Researcher: The target is a Peptidase A2 domain-containing protein from Gossypium barbadense, possibly just one domain of it: MFVDIIVAGRGLNALVDTGASDLFMSEEMAKELGLRIEEDSGRIKTVNSESFPITGVAKGVELKLGEWTSKATIKVIPLDDYDFVVGLSLLDRLNADIHPSENYMTISDANQRYMV

The starting nanobody is: QVQLQESGGGLVQAGGSLRLSCAASGRGSNLYIMGWFRQAPGKEREFVAAVTWSGRSTYYADSVKGRFTISRDNAKNTVFLQMNSLKPEDTAVYYCAGDKSFYPDNSGNTVDYWGKGTQVTVSS

Modelled complex:
């Protein structure tokens, strides 16, 4: 399912994916939007793990979904087929109800529900 | 269980070229991220290059940009590292690495599988 969202003033068609924990954006789109991509300093490192150094973060990015607006941190990763992914962290925050067959979603903000 | 097998290492003179291969096999060996790390004697293992499943996104350590090219052939389930303009400081054991996850977790794109390594020696 896809939803229209404004990210840093640009309208994007975002994938809604409950298999994603966070907000993710392709590196190509992040560069196109002129976002400042920083190293992922919040990454948890364990003694027995090594990681590919291919994840960045963009902080303080303006989001608008219907009437809802906020600033958020977006993880910038190699997404070959998608520009932007909305994962569980935002879906839970907005108490989202997803209706795939009817191609819409409802969200809650300030005790009101919106269709997006 | 996934197994990664490197090949193509060897001895080469400075300025020369080598092509490393890493074949992935076993259940679940269709890995989203594959790539290479290397470790020289007495040094920590360091990132060299990575490529996504589609081959569209590639990443390189600064020390190898412009000299090394990573690619993959999903029909053979194999990733390649073309190493050109080799320098003595490229001498190391090169390890194939893979990450099965489409999305990174809190630790990032964690390496799930390692190969046994192949020696590359660049003589001056």
């Amino acid at each position: 399912m896809f939803v229209d969202i404004i990210v840093a003033g640009r309208g994007l068609n975002a994938l809604v994916d409950t298999g994603a924990s966070d907000l993710f954006m392709s590196e190509e789109m992040a560069k196109e939007l002129g976002l400042r991509i920083e190293e992922d300093s919040g990454r948890i490192k364990t003694v027995n793990s090594e990681s590919f150094p291919i994840t960045g973060v963009a902080k303080g990015v303006e989001l608008k979904l219907g009437e809802w607006t906020s600033k958020a941190t977006i993880k910038v990763i190699p997404l070959d087929d998608y520009d932007f992914v909305v994962g569980l962290s935002l879906l839970d925050r907005l108490n989202a109800d997803i209706h795939p067959s009817e191609n819409y979603m409802t969200i809650s903000d300030a005790n009101q529900r919106y269709m997006v | 269980q996934v197994q990664l097998q490197e090949s193509g290492g060897g001895l080469v003179q400075a300025g020369g070229s080598l092509r490393l291969s890493c074949a992935a096999s076993g259940r679940g060996s269709n890995l989203y991220i594959m790539g290479w790390f290397r470790q020289a004697p007495g040094k920590e293992r360091e990132f060299v290059a990575a490529v996504t499943w589609s081959g569209r996104s590639t990443y390189y350590a600064d020390s190898v940009k412009g000299r090394f090219t990573i690619s993959r052939d999903n029909a053979k389930n194999t990733v390649f590292l073309q190493m050109n303009s080799l320098k003595p400081e490229d001498t190391a054991v090169y390890y194939c690495a893979g990450d099965k996850s489409f999305y990174p977790d809190n630790s990032g794109n964690t390496v799930d599988y390692w190969g046994k390594g192949t020696q590359v020696t660049v003589s001056s």

Where does it sit?

Modeller: Its framework and all three CDRs gather around target Phe52. CDR2 reaches target Glu27, Pro78 and Asp80, while CDR3 covers target Phe24 and Ile77. All structures and binding effects here are computed, not measured. Numbering is sequential along each chain, and residues are the binder's unless marked as the target's.

Researcher: Would A50L with P104Y be expected to raise or lower binding?

Modeller: Lower it sharply, most likely. Ala50 rests against target Phe52, and Pro104 against target Phe24 and Ile77. The variant has no reliable pose. Both replacements are bulkier and may crowd the interface, but their effects can't be separated.

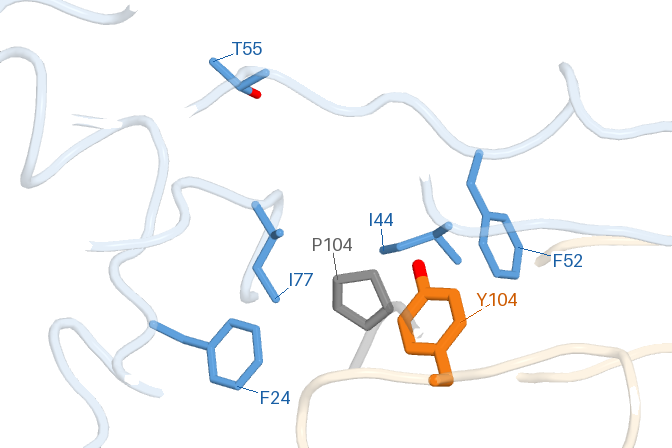
P104Y near target Phe24 and Ile77, with the old side chain gray, the new one orange and target residues blue. Dashes in these pictures mark polar contacts in a single prediction; the discussion ignores those that don't recur across predictions.

Researcher: Following Y103I, how does the binder compare with the baseline, the best design so far?

Modeller: It is predicted to bind worse. Tyr103 hydrogen-bonds to target Asp17 and lies against target Gly19, Ala20, Phe24 and Val85. Isoleucine has neither the reach nor the hydroxyl, which may be why no dependable pose emerges.

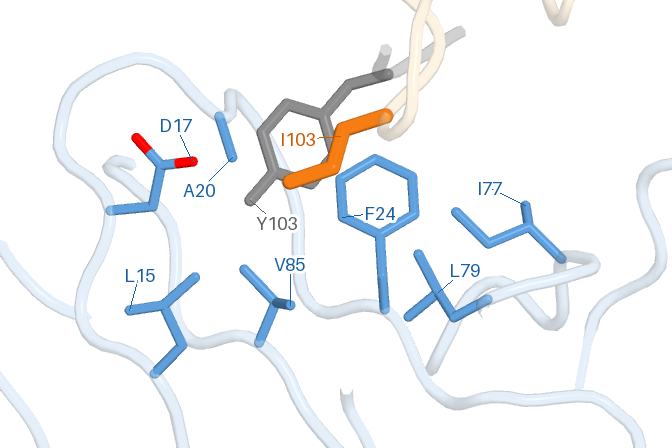
Y103I with target Asp17, Ala20, Phe24 and Val85.

Researcher: Does T110E improve, impair or maintain binding?

Modeller: It likely impairs it. Thr110 only grazes target Ser49, Glu50 and Ser51, and the variant's pose is uncertain. Such light contacts don't explain the loss.

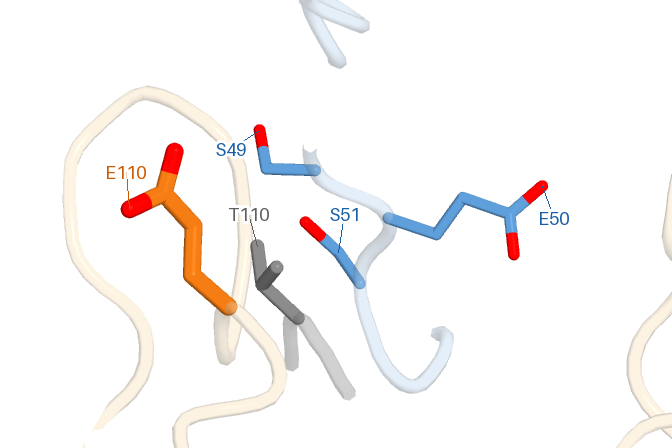
T110E beside target Ser49, Glu50 and Ser51.

Researcher: What affinity change is expected for G35S?

Modeller: A large predicted decrease. Gly35 just brushes target Phe52, and with serine the binder finds no convincing placement. Having no side chain here may be what leaves room for the ring.

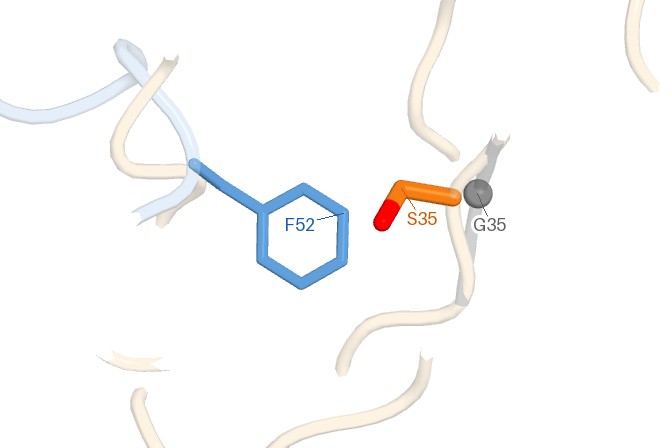
G35S laid onto the earlier pose, with target Phe52.

Researcher: Should A97T raise or lower binding?

Modeller: Lower it, most likely. Ala97 also touches target Phe52, and again the pose becomes unreliable. A branched, more polar side chain may fit poorly beside that ring.

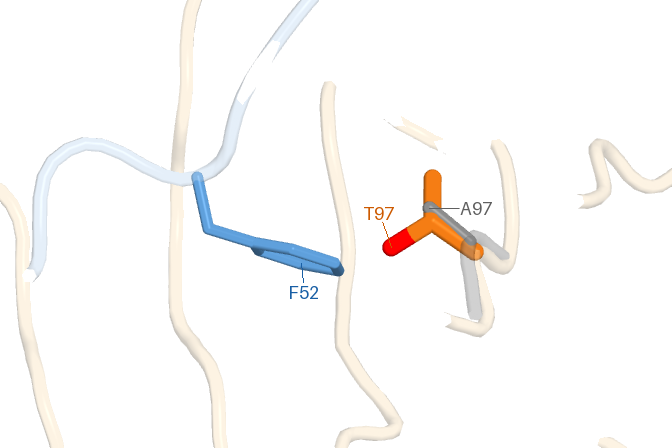
A97T laid onto the earlier pose, with target Phe52.

Researcher: How does N109I compare with the baseline?

Modeller: It binds far worse in the prediction, with no trustworthy pose. Asn109 pairs its backbone with target Phe52, contacts target Ile54 and hydrogen-bonds to target Thr55. Isoleucine's side chain cannot hydrogen-bond, and its branching next to the backbone might disturb the pairing.

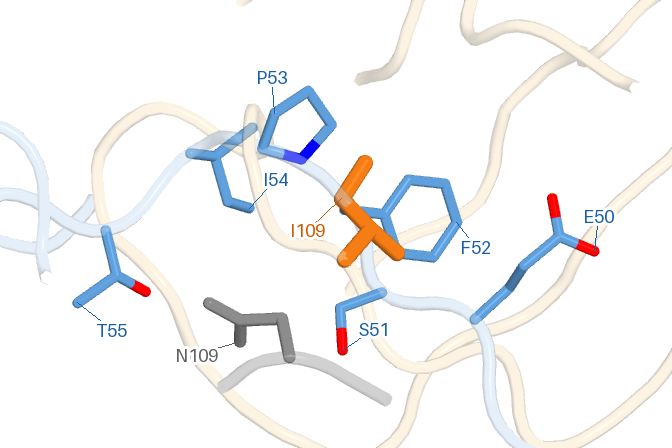
N109I laid onto the earlier pose, with target Phe52, Ile54 and Thr55.

Researcher: What is your estimate for F102R together with N106S?

Modeller: The pair likely improves binding, and becomes the baseline. Arg102 lies against target Leu79 as the phenylalanine does, presumably through its aliphatic stem. Asn106 only skims the target, whereas Ser106 makes a backbone hydrogen bond with target Ile44. This step can't assign credit to either mutation.

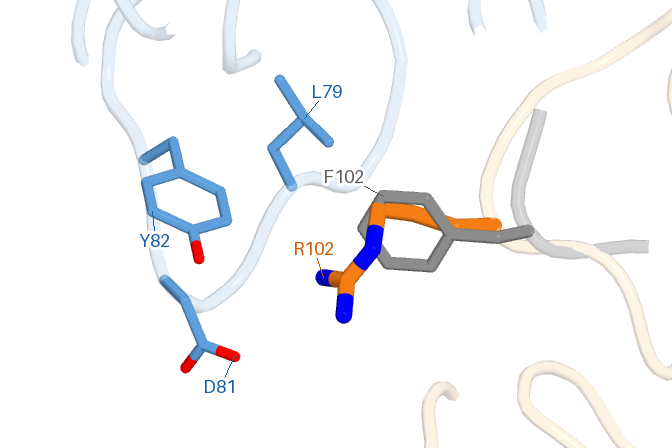
F102R with target Leu79, Asp81 and Tyr82.

Researcher: And the expected affinity change for N109Y?

Modeller: A predicted increase, so it is carried forward. Tyr109 gives up the bond to target Thr55 but keeps the backbone pairing and the contacts with target Phe52 and Ile54, and extends to target Ile77 and Pro78. A long, flat ring seems to span this hydrophobic surface as isoleucine cannot. Tyr32 also gains contact with target Asp80, and Tyr103 with target Leu79.

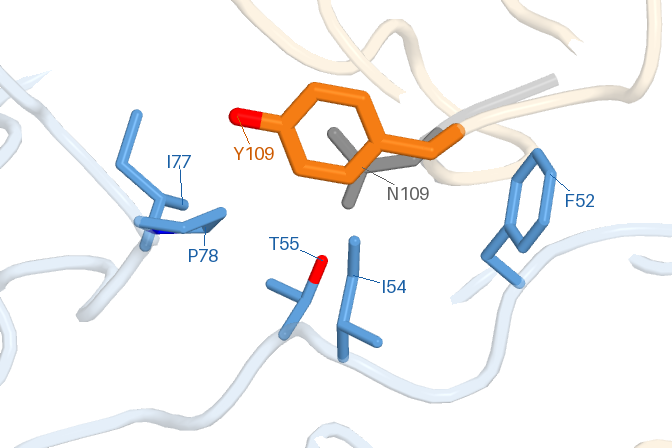
N109Y with target Phe52, Ile54, Ile77 and Pro78.

Researcher: Would S106A raise or lower binding?

Modeller: Neither, most likely, so serine stays. Ser106 only brushes target Ile44 in the current baseline, so its backbone bond appears unsteady. Ala106 makes that bond and nestles against the same residue, to no evident benefit.

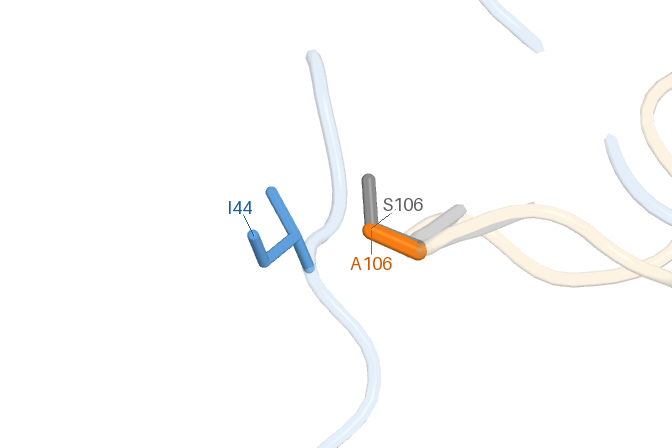
S106A beside target Ile44.

Researcher: How does the binder fare after I33W?

Modeller: It is predicted to bind far worse. Ile33 fits against target Phe52 and Ile54, whereas tryptophan meets target Ile44 instead. Arg45 loses its salt bridge to target Glu50, Ala97 leaves target Phe52, and Tyr103 leaves target Leu79. The large ring probably pushes the interface out of alignment.

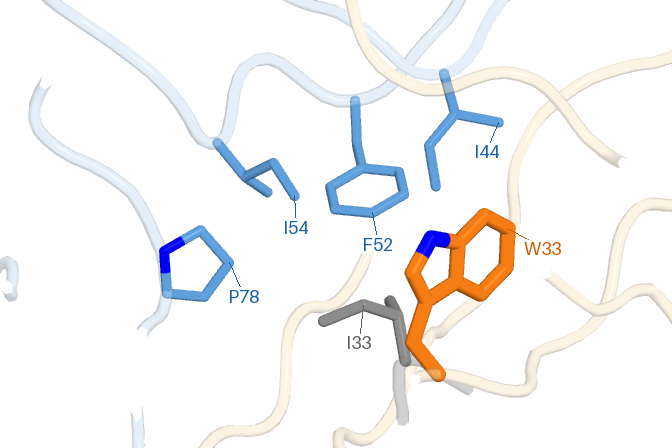
I33W with target Ile44, Phe52, Ile54 and Pro78.

Researcher: Does D105E improve, impair or maintain binding?

Modeller: It likely maintains it, and the baseline stands. Both acids make only glancing contact with target Lys75, so the extra length brings no salt bridge.

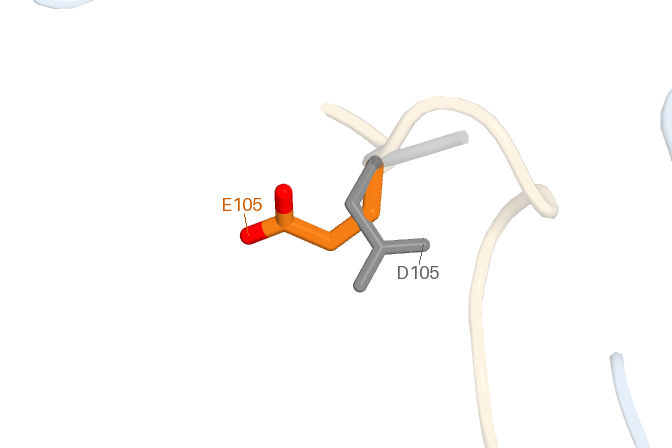
D105E, with no target residue close enough to be drawn.

Researcher: What should D99E with V111T do to affinity?

Modeller: No change to speak of is predicted, and neither is kept. Either acid at 99 touches target Phe52. Thr111 retains valine's backbone pairing with target Glu50, adds a hydrogen bond to that backbone and contacts target Ser51. Thr52 gains contact with target Asp80 while Tyr103 loses target Leu79, so gains and losses may cancel.

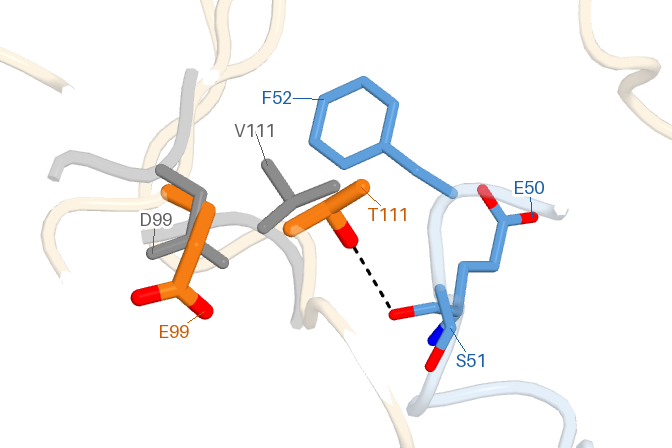
V111T and D99E with target Glu50, Ser51 and Phe52.

Researcher: Would Y32L with Y109E raise or lower binding?

Modeller: Lower it greatly, most likely. Tyr32 hydrogen-bonds to the backbone of target Pro78 and Asp80, while leucine holds no lasting contact. Glu109 loses the backbone pairing and hydrophobic contacts, merely grazing target Ser51. Arg56 also loses its bond to target Asp80. A charge plausibly suits that nonpolar surface badly, but either mutation could drive the loss.

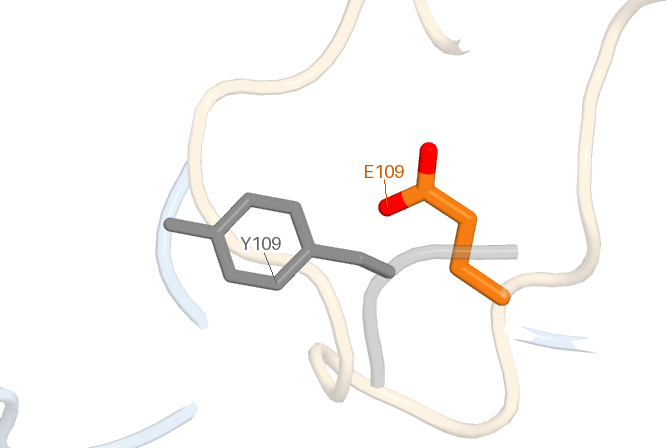
Y109E, with the old binder laid onto the new pose and no target residue close enough to be drawn.

Researcher: How does S106N compare with the baseline?

Modeller: It is predicted to bind comparably, so Ser106 remains. The restored asparagine just brushes target Arg43, and is as marginal a contact as serine. That hints that Arg102 matters more in the earlier pair, though the baseline has since changed.

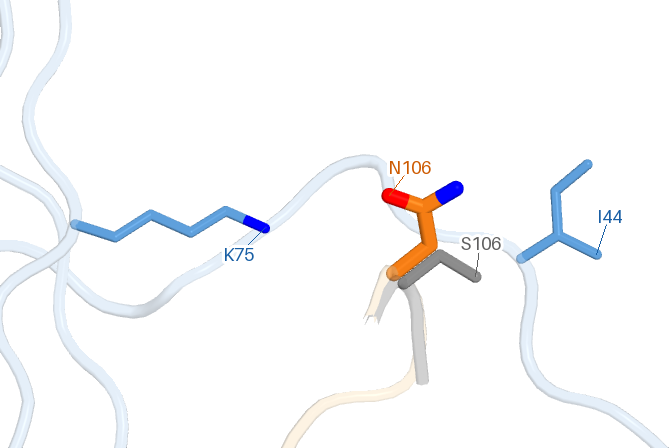
S106N with target Ile44 and Lys75.

Researcher: What is your estimate for S57Y?

Modeller: It likely improves binding, and joins the baseline. Ser57 scarcely reaches target Pro78 and Asp80. Tyrosine lies against target Glu27, Glu28, Pro78 and Leu79 and hydrogen-bonds to the backbone of target Glu28, apparently bridging the target's helix and loop. Trp53 also gains a backbone hydrogen bond to target Asp80.

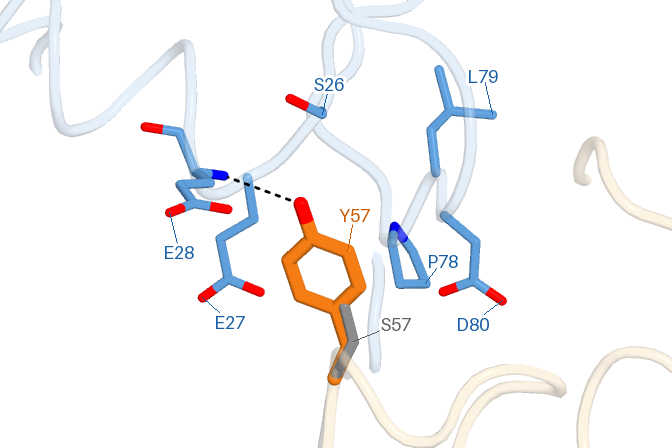
S57Y with target Glu27, Glu28, Pro78 and Leu79.

Researcher: What affinity change is expected for T110E on this baseline?

Modeller: Essentially none is predicted, so threonine stays. Glutamate turns a glancing contact into a hydrogen bond with target Ser49, and Arg45 gains contact with target Glu50. The earlier penalty is absent, perhaps because the interface is now better anchored elsewhere.

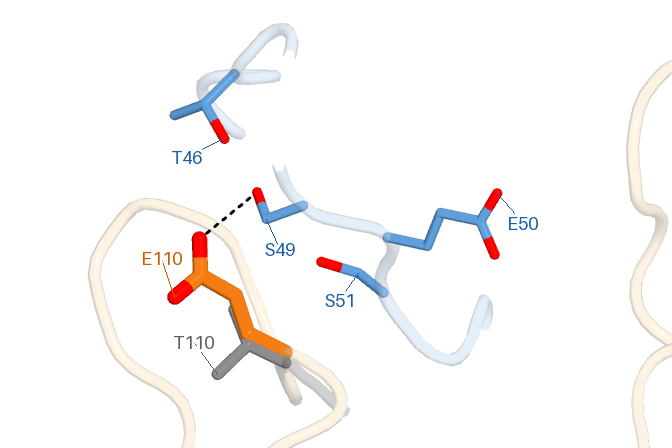
T110E with target Thr46, Ser49, Glu50 and Ser51.

Researcher: Should D105S raise or lower binding?

Modeller: Probably neither, and it isn't kept. Serine, like aspartate, only skims target Lys75, so the charge seems dispensable. Arg56 adds contact with target Asp80 without apparent gain.

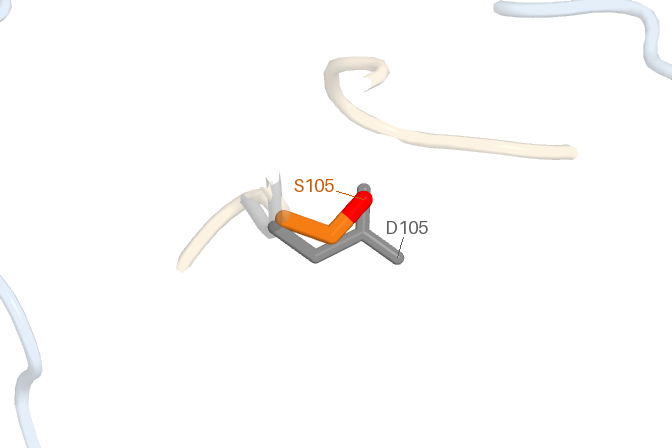
D105S, with no target residue close enough to be drawn.

Researcher: Following Y32A, how does the binder compare?

Modeller: It is predicted to bind worse, so tyrosine stays. Alanine cannot reach the backbone of target Pro78 and Asp80. Trp53 also loses its bond to target Asp80, and Tyr57 and Arg102 both lose target Leu79. Tyr32 therefore seems to steady this target loop for its neighbours.

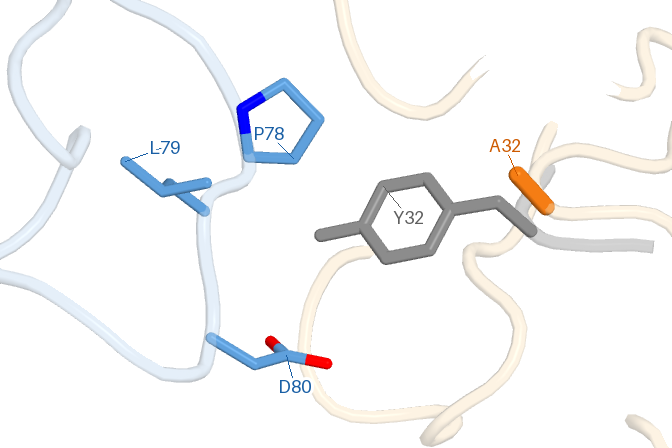
Y32A with target Pro78, Leu79 and Asp80.

Researcher: Which design is best overall?

Modeller: The one carrying S57Y, F102R, N106S and N109Y. It is predicted to bind far better than the start, with a moderately confident interface. Its sequence is: QVQLQESGGGLVQAGGSLRLSCAASGRGSNLYIMGWFRQAPGKEREFVAAVTWSGRYTYYADSVKGRFTISRDNAKNTVFLQMNSLKPEDTAVYYCAGDKSRYPDSSGYTVDYWGKGTQVTVSS

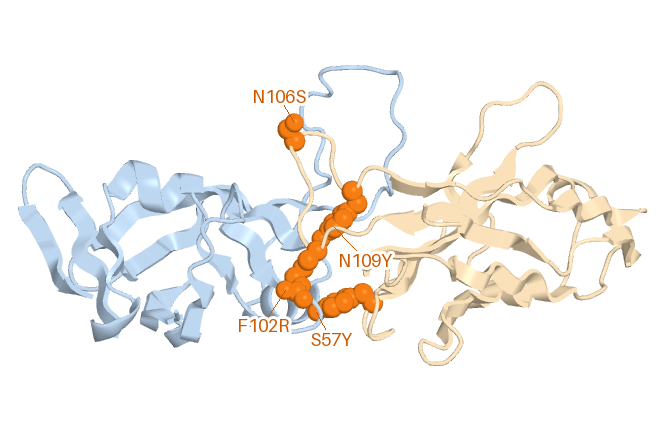
The final complex, with the target pale blue, the binder pale orange and side chains that differ from the start as orange spheres.

Researcher: So what does this target want from a binder?

Modeller: The predictions favor a close fit around target Phe52: small residues at Gly35, Ala97 and probably Ala50, a medium hydrophobic one at Ile33, and aromatic walls from Phe37 and Phe47. Alongside, Tyr109 and Val111 pair with the target's backbone, and Arg45 meets target Glu50.

They also favor tyrosine where its reach finds a partner. Tyr32 bonds to the target's loop at Pro78 and Asp80, Tyr57 links that loop to the helix, Tyr103 reaches target Asp17, and Tyr109 covers the hydrophobic surface between target Phe52 and Pro78. Arg102 is favored, though never changed alone.

They disfavor added bulk at 33, 35 or 97, smaller aliphatic side chains at 32 or 103, and isoleucine or possibly an acid at 109. Positions 105 and 106 tolerate the substitutions tried, and an extra hydrogen bond at 110 or 111 brings no predicted gain.